This site on a tyrosine-type recombinase/integrase from Salinibacter sets two chemical tasks side by side. A helix displays aspartates, which are costly to take out of water without a partner, while the neighbouring strands and loop offer a tryptophan and a proline flanked by arginines. A 63-residue minibinder has to meet both surfaces at once.

Target sequence: MGNDGTHSRPQPGASDETGLRDQAIILTTIHAALRRSEIAAVAVEDVRPLGRYWILEVNPEGTGEEYVRIPDQVVSVIDNVKDQFGLTAGPLWRSMSNRNRGEPLSADAIYTIVRRAGTAAGVGSITIDTLRRTGLRLAADGGASLSQIQAHGRFGNSAAAAQVHDPKTTGGSLRDSAAVHTDFNVSEVLRGV

Starting binder: MDEYEGYTFEEMIKILKKFVANKEDKESRKKGKRAIRALYAKSADSDDEEKYEQIYKLYKKLQ

Modelled complex:
Amino acid sequence: MGNDGTHSRPQPGASDETGLRDQAIILTTIHAALRRSEIAAVAVEDVRPLGRYWILEVNPEGTGEEYVRIPDQVVSVIDNVKDQFGLTAGPLWRSMSNRNRGEPLSADAIYTIVRRAGTAAGVGSITIDTLRRTGLRLAADGGASLSQIQAHGRFGNSAAAAQVHDPKTTGGSLRDSAAVHTDFNVSEVLRGV
Amino acid sequence: MDEYEGYTFEEMIKILKKFVANKEDKESRKKGKRAIRALYAKSADSDDEEKYEQIYKLYKKLQ
Repeated sequence: MGNDGTHSRPQPGASDETGLRDQAIILTTIHAALRRSEIAAVAVEDVRPLGRYWILEVNPEGTGEEYVRIPDQVVSVIDNVKDQFGLTAGPLWRSMSNRNRGEPLSADAIYTIVRRAGTAAGVGSITIDTLRRTGLRLAADGGASLSQIQAHGRFGNSAAAAQVHDPKTTGGSLRDSAAVHTDFNVSEVLRGV
Repeated sequence: MDEYEGYTFEEMIKILKKFVANKEDKESRKKGKRAIRALYAKSADSDDEEKYEQIYKLYKKLQ
């Protein structure tokens, strides 16, 4: 066999506490197109229904409130994180360390988690911005218009959104490294294929 | 696996009401959250805004 390259293994960390949290951080960042300044502030009460959709309220430091639509699978992994820590309010991303178990993660701790996940997946060192651009790129490739990308990414001007939307633009996202996938493939994580 | 495959909207609402009534129990609370998500997914293509309002009222009670 061997030509597909997959061994049908479970996603790394999907079966333990740290893996569930880290997966939720990554999926939320991708699907909500979160900025570096937004990731640590994500809280239980920011995830809620609005009409027929689920949304994540985004409260960037020093700006007005915004929100984005998120898919059911993101809400599902967030619910698992909430259940794991018995969370009813406050920051979603919590420490698993023995000394600080249950305390909110610092932004720097979250950055380290993301970087480590990229290295473990064989896609190199990645950042929050890498995940944000990946989510926007996947949406654009899936047919999202420039205006939809601008709204979802919360771009202040269309020129910035156009750089991500342009099919000729390839830098800064995990899409270009799909051929170097490992156990942590964005598509496999999202779909469970 | 969709544990509510084959259920009607009304059947799922009845089930969710039971979980909401017993929300102090951790397992009932978890099941309520799953039922909420399943109801929104089942209703995604509906133009019947009363369905969304009904789900939202139970979501609020579960909180």

Structures and outcomes here are computed, not measured, with each change in binding reflecting a structure prediction model's assessment of the interface.

At the outset, the binder's second helix runs from target Asp79 and Asp83 across Trp54 and Pro49. The following loop meets target Arg52, and the third helix adds three tyrosines. Every edit is to the binder, and each variant is compared with the template, the best design so far.

## Variant 1

With p.Ile36Glu and p.Arg37Lys, the design ranks far lower. In the template, Ile36 rests against target Trp54, while Arg37 lies along target Val75 and Ser76 and forms a salt bridge with Asp79. The variant has no reliable placement. Charge beside the indole or a shorter cation could each be responsible.

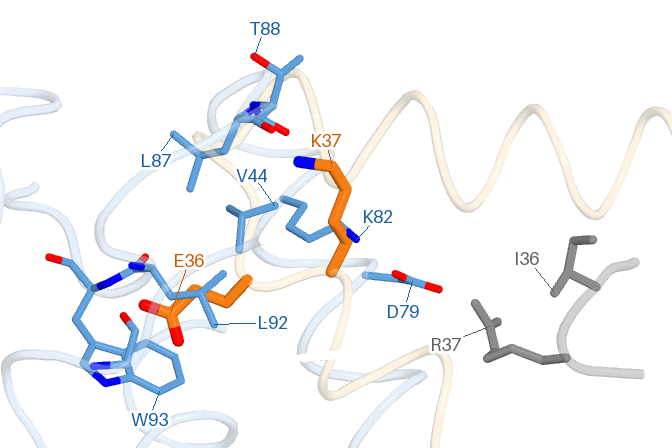
Edits p.Ile36Glu and p.Arg37Lys on the template's pose near target Asp79, Lys82 and Leu87, with old side chains gray, new ones orange and target residues blue. In every panel, a dashed line is a polar contact in that particular model; some don't hold up in repeat predictions, and the text doesn't count them.

## Variant 2

On its own, p.Arg37Asn makes the modelled interaction much weaker, and the binder's position becomes uncertain. Short, neutral asparagine cannot form the salt bridge to target Asp79 and probably covers less of the helix.

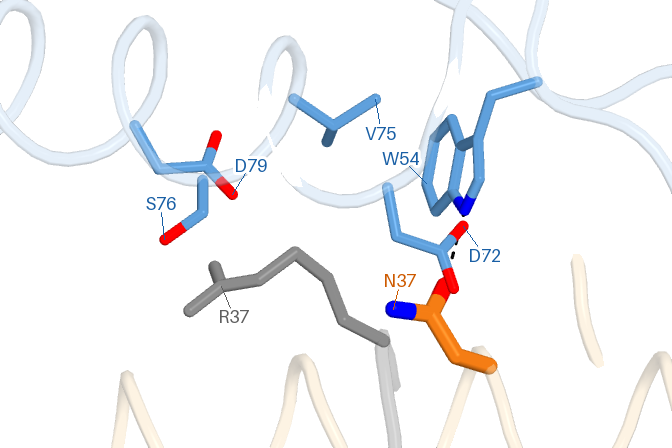
Edit p.Arg37Asn with target Val75, Ser76 and Asp79.

## Variant 3

The pair p.Ile36Lys and p.Arg37Val ranks far lower. No dependable pose emerges. Valine offers nothing to target Asp79, and lysine brings charge to a nonpolar contact with Trp54; their effects cannot be separated.

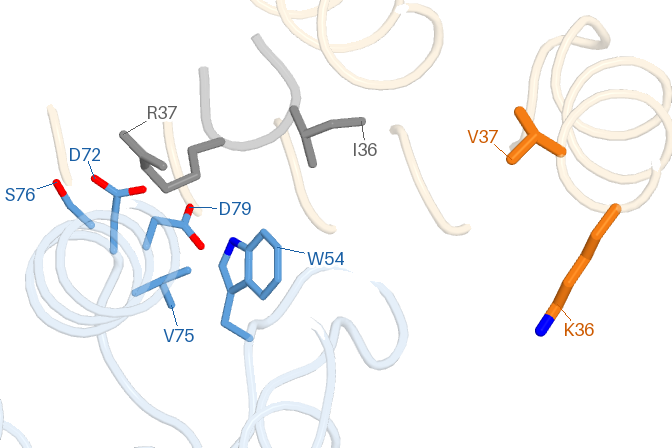
Edits p.Ile36Lys and p.Arg37Val on the template's pose, with target Trp54, Val75 and Asp79.

## Variant 4

Combining p.Tyr40Met and p.Ile55Leu greatly weakens the modelled interaction, leaving the pose unresolved. Tyr40 lies against target Pro49 and Trp54, whereas Ile55 has no consistent target contact. Losing the flat ring is the likelier cause, though an effect of Leu55 on the fold remains possible.

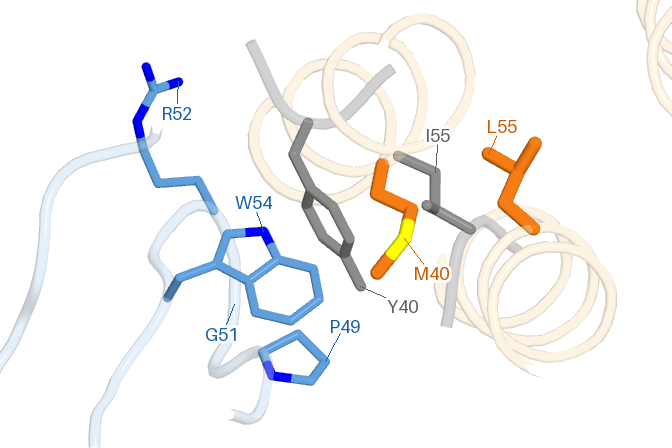
Edits p.Tyr40Met and p.Ile55Leu with target Pro49, Arg52 and Trp54.

## Variant 5

The edit p.Tyr59Trp ranks higher. On the third helix, Tyr59 contacts target Pro49 and Trp54; tryptophan keeps both and adds Arg48. The broader indole plausibly covers more of this strand surface. Trp59 enters the template.

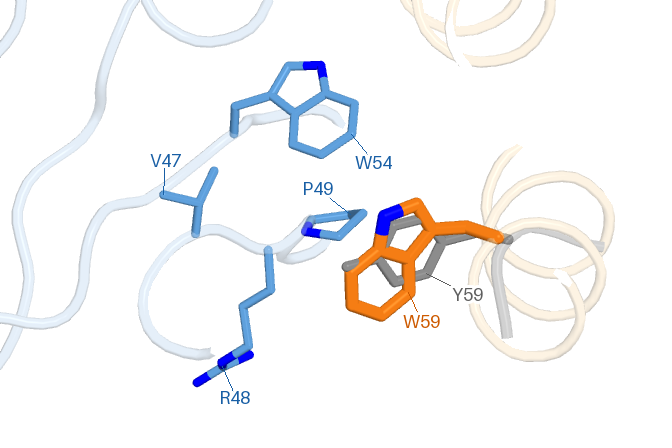
Edit p.Tyr59Trp with target Arg48, Pro49 and Trp54.

## Variant 6

With p.Lys33Arg, p.Ala35Val and p.Glu53Lys, the modelled interaction gets stronger. Like lysine, Arg33 touches target Asp79 and pairs with Asp83, but it also lies against Lys82, despite their shared positive charge. Positions 35 and 53 make no lasting target contact before or after. Arginine's broad guanidinium may help, but no edit is isolated, and all three carry forward.

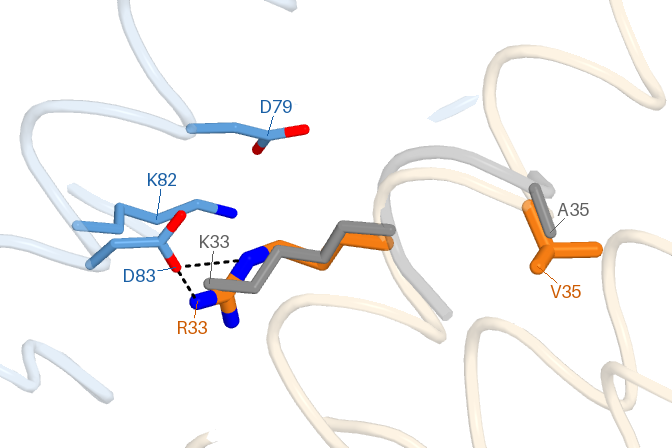
Edits p.Lys33Arg and p.Ala35Val with target Asp79, Lys82 and Asp83.

## Variant 7

After p.Tyr40Thr, the design ranks far lower and cannot be placed with confidence. Threonine retains a hydroxyl but lacks the ring, suggesting that tyrosine's broad face against target Pro49 and Trp54 is what matters.

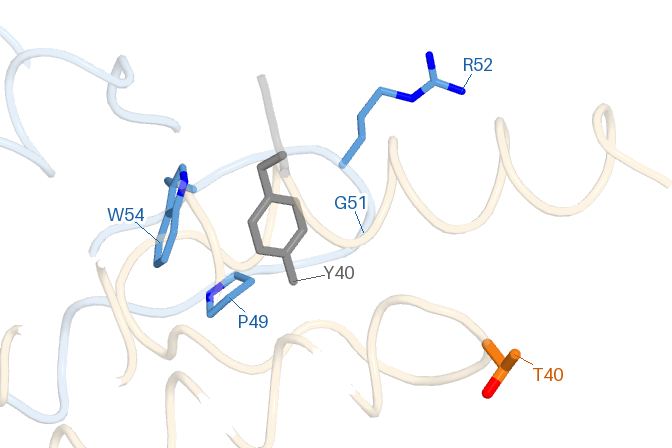
Edit p.Tyr40Thr on the template's pose, with target Pro49 and Trp54.

## Variant 8

The edit p.Ala41Val leaves the ranking essentially unchanged. Both side chains only graze target Asp72, so the extra methyl groups apparently find little to do. The template keeps Ala41.

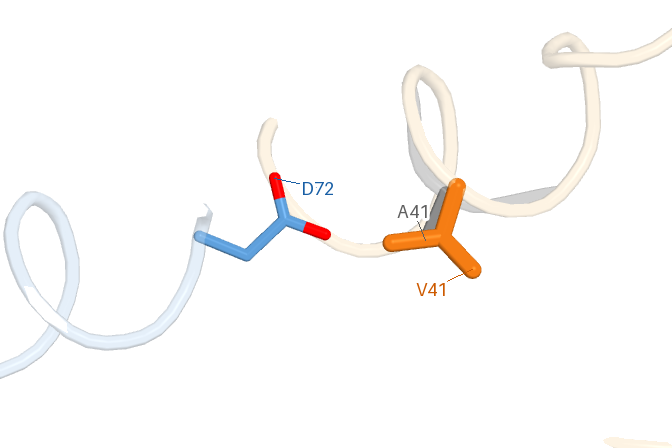
Edit p.Ala41Val beside target Asp72.

## Variant 9

Together, p.Arg37Lys and p.Tyr56Trp make the modelled interaction much weaker. The binder adopts a different pose. Lys37 leaves the Asp79 helix to pair with target Asp46, hydrogen-bond to the backbone of target Ala41 and touch Pro60. Position 56 trades target Pro49 for Gly90, Pro91, Arg94 and Pro104. Keeping a cation and an aromatic ring does not preserve the site here, though either edit could drive the move.

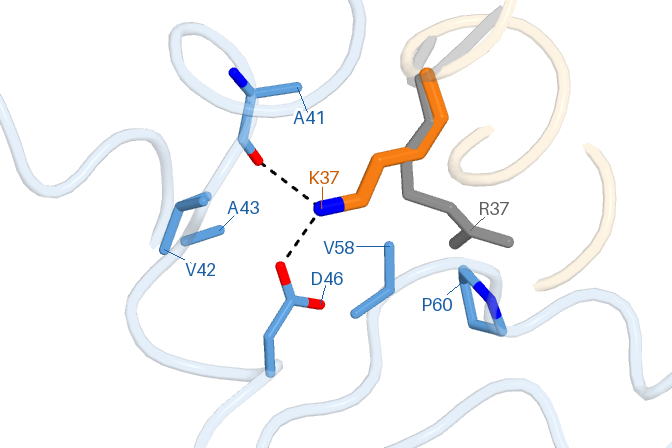
Edit p.Arg37Lys near target Ala41, Asp46 and Pro60, with the template laid onto the variant's pose.

## Variant 10

A design carrying p.Trp59Lys ranks far lower, with no trustworthy pose. The indole that covers target Arg48, Pro49 and Trp54 gives way to a thin, flexible cation, which probably packs poorly and may repel Arg48.

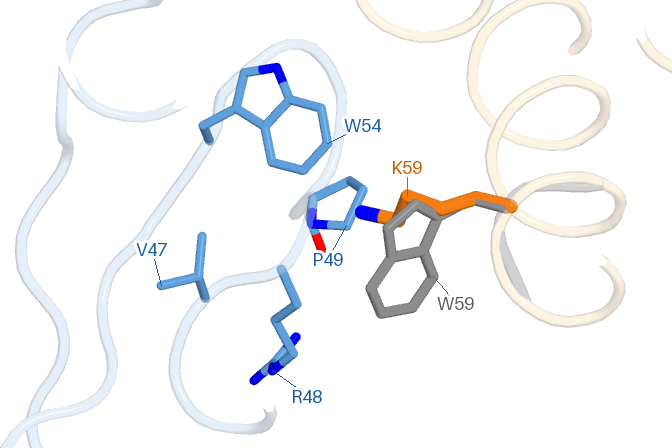
Edit p.Trp59Lys on the template's pose, with target Arg48, Pro49 and Trp54.

## Variant 11

The modelled interaction weakens sharply with p.Lys30Glu, p.Ile36Thr and p.Tyr40Thr. Glu30 still touches target Asp83 but now sets one negative charge against another. Both threonines contact target Trp54, yet position 40 loses Pro49. Since p.Tyr40Thr is very costly alone, the price of the other two edits is unknown.

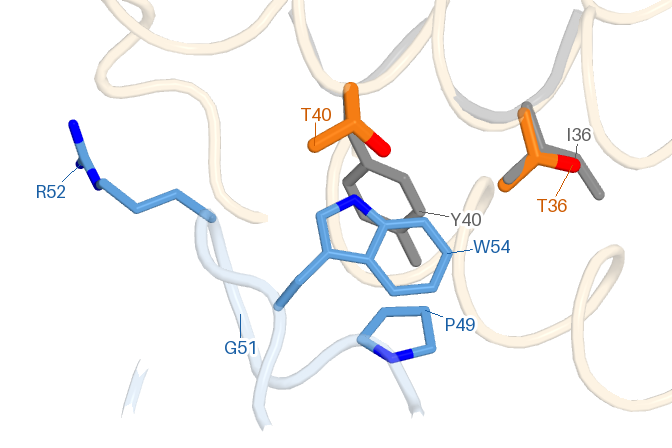
Edits p.Ile36Thr and p.Tyr40Thr with target Pro49 and Trp54.

## Variant 12

The set p.Arg37Leu, p.Ser46Ala and p.Tyr56Ile ranks far lower. The pose shifts, and none of the new side chains holds a target contact. Gone are Arg37's contacts with the target helix, Ser46's light touch on Arg52 and Tyr56's packing against Pro49. Binder Ala44 also loses its backbone hydrogen bond to target Arg52, so the disruption extends beyond the edited positions.

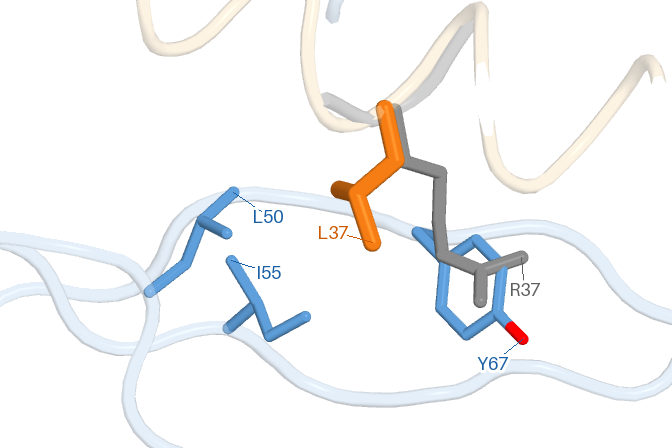
Edit p.Arg37Leu near target Leu50, Ile55 and Tyr67, with the template laid onto the variant's pose.

## Variant 13

Pairing p.Arg37Asn with p.Tyr56His gives a much weaker modelled interaction and an undetermined pose. Asn37 again removes the charged partner of target Asp79, which may be explanation enough. Whether histidine could replace tyrosine against target Pro49 stays open.

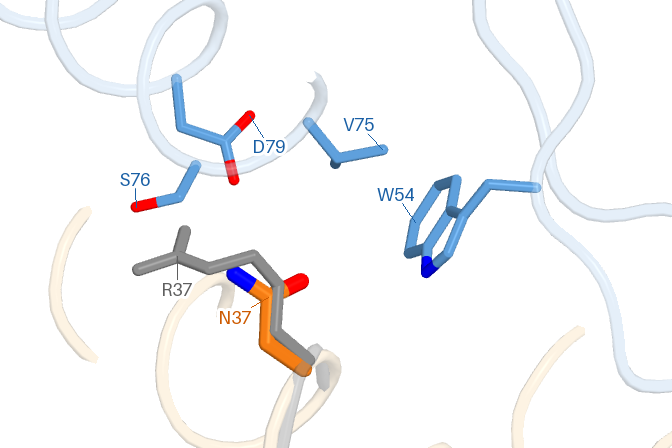
Edit p.Arg37Asn on the template's pose, with target Val75, Ser76 and Asp79.

## Variant 14

With p.Arg33His alone, the design ranks far lower. Histidine still touches target Asp79 but loses the Lys82 contact and the salt bridge to Asp83. Lysine and arginine both make that bridge, so histidine is probably too short and too seldom charged.

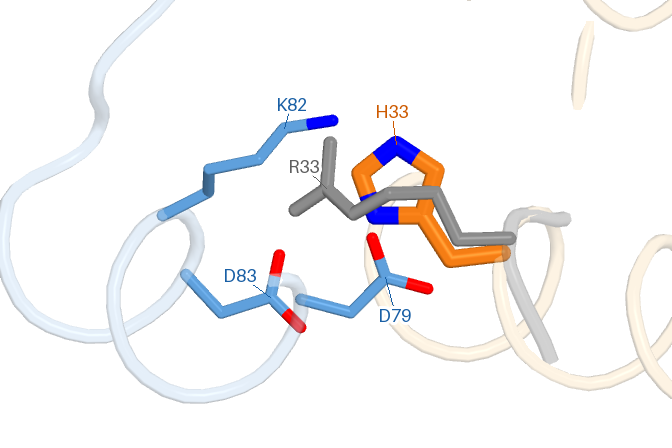
Edit p.Arg33His with target Asp79, Lys82 and Asp83.

## Variant 15

The edit p.Arg37Gln weakens the modelled interaction greatly. Glutamine stays against target Val75 and hydrogen-bonds to Ser76, but no longer engages Asp79. A neutral hydrogen bond appears to be a poor substitute for arginine's ion pair and packing.

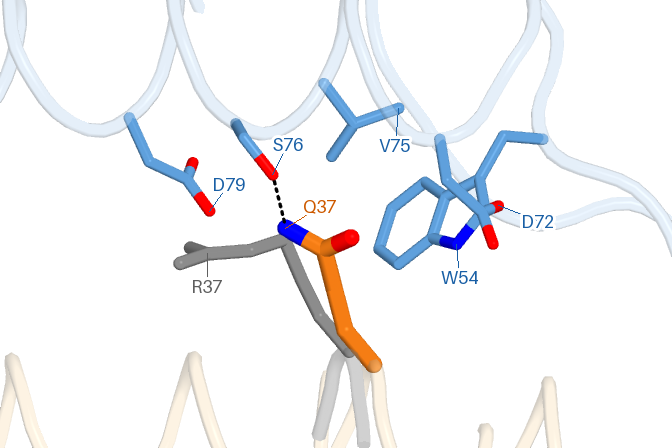
Edit p.Arg37Gln with target Val75, Ser76 and Asp79.

## Variant 16

With p.Arg29Lys and p.Lys51Ile, the design ranks higher. Arg29 has no regular target contact and Lys29 merely brushes target Thr88, while position 51 makes no stable contact in either form. These contacts do not explain the gain. Both edits are kept.

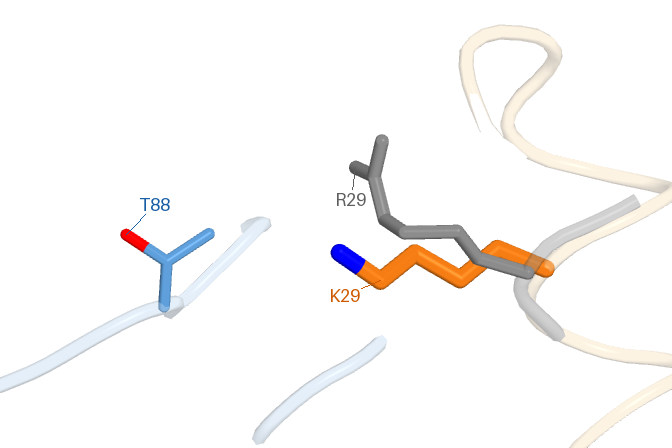
Edit p.Arg29Lys beside target Thr88.

## What the target wants

Variant 16 is the best design overall, ranking far above the start with a confidently predicted interface. It carries p.Arg29Lys, p.Lys33Arg, p.Ala35Val, p.Lys51Ile, p.Glu53Lys and p.Tyr59Trp.

Final binder: MDEYEGYTFEEMIKILKKFVANKEDKESKKKGRRVIRALYAKSADSDDEEIYKQIYKLWKKLQ

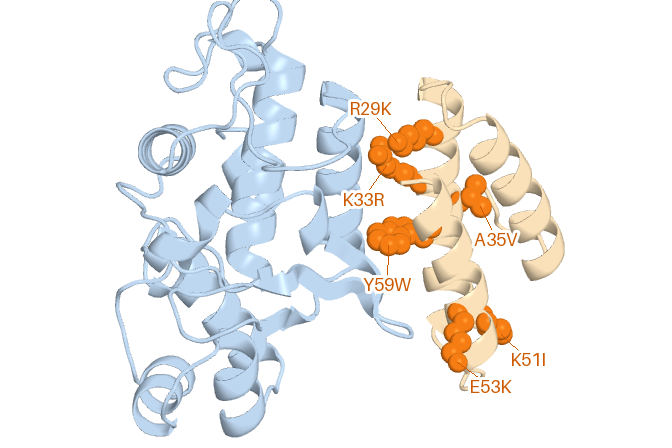
The whole final complex, with the target pale blue, the binder pale orange and side chains that differ from the start as orange spheres.

Along the target's acidic helix, the predictions favor long cations: binder Arg37 for Asp79 and Arg33 for Asp83, with Lys30 alongside. Every variant replacing Arg37 ranks far lower, though lysine is never tried there alone.

Over target Pro49 and Trp54, they favor broad aromatic rings, namely binder Tyr40 and Trp59, the latter also reaching Arg48. Binder Ile36 and Tyr56 complete this patch, but neither is edited in isolation. At target Arg52, the best design retains backbone hydrogen bonds from Ala44 and Ser46, a salt bridge from Asp47 and packing from Tyr52.

The predictions argue against shorter, neutral side chains at binder positions 33 and 37, and against giving up the rings at 40 and 59.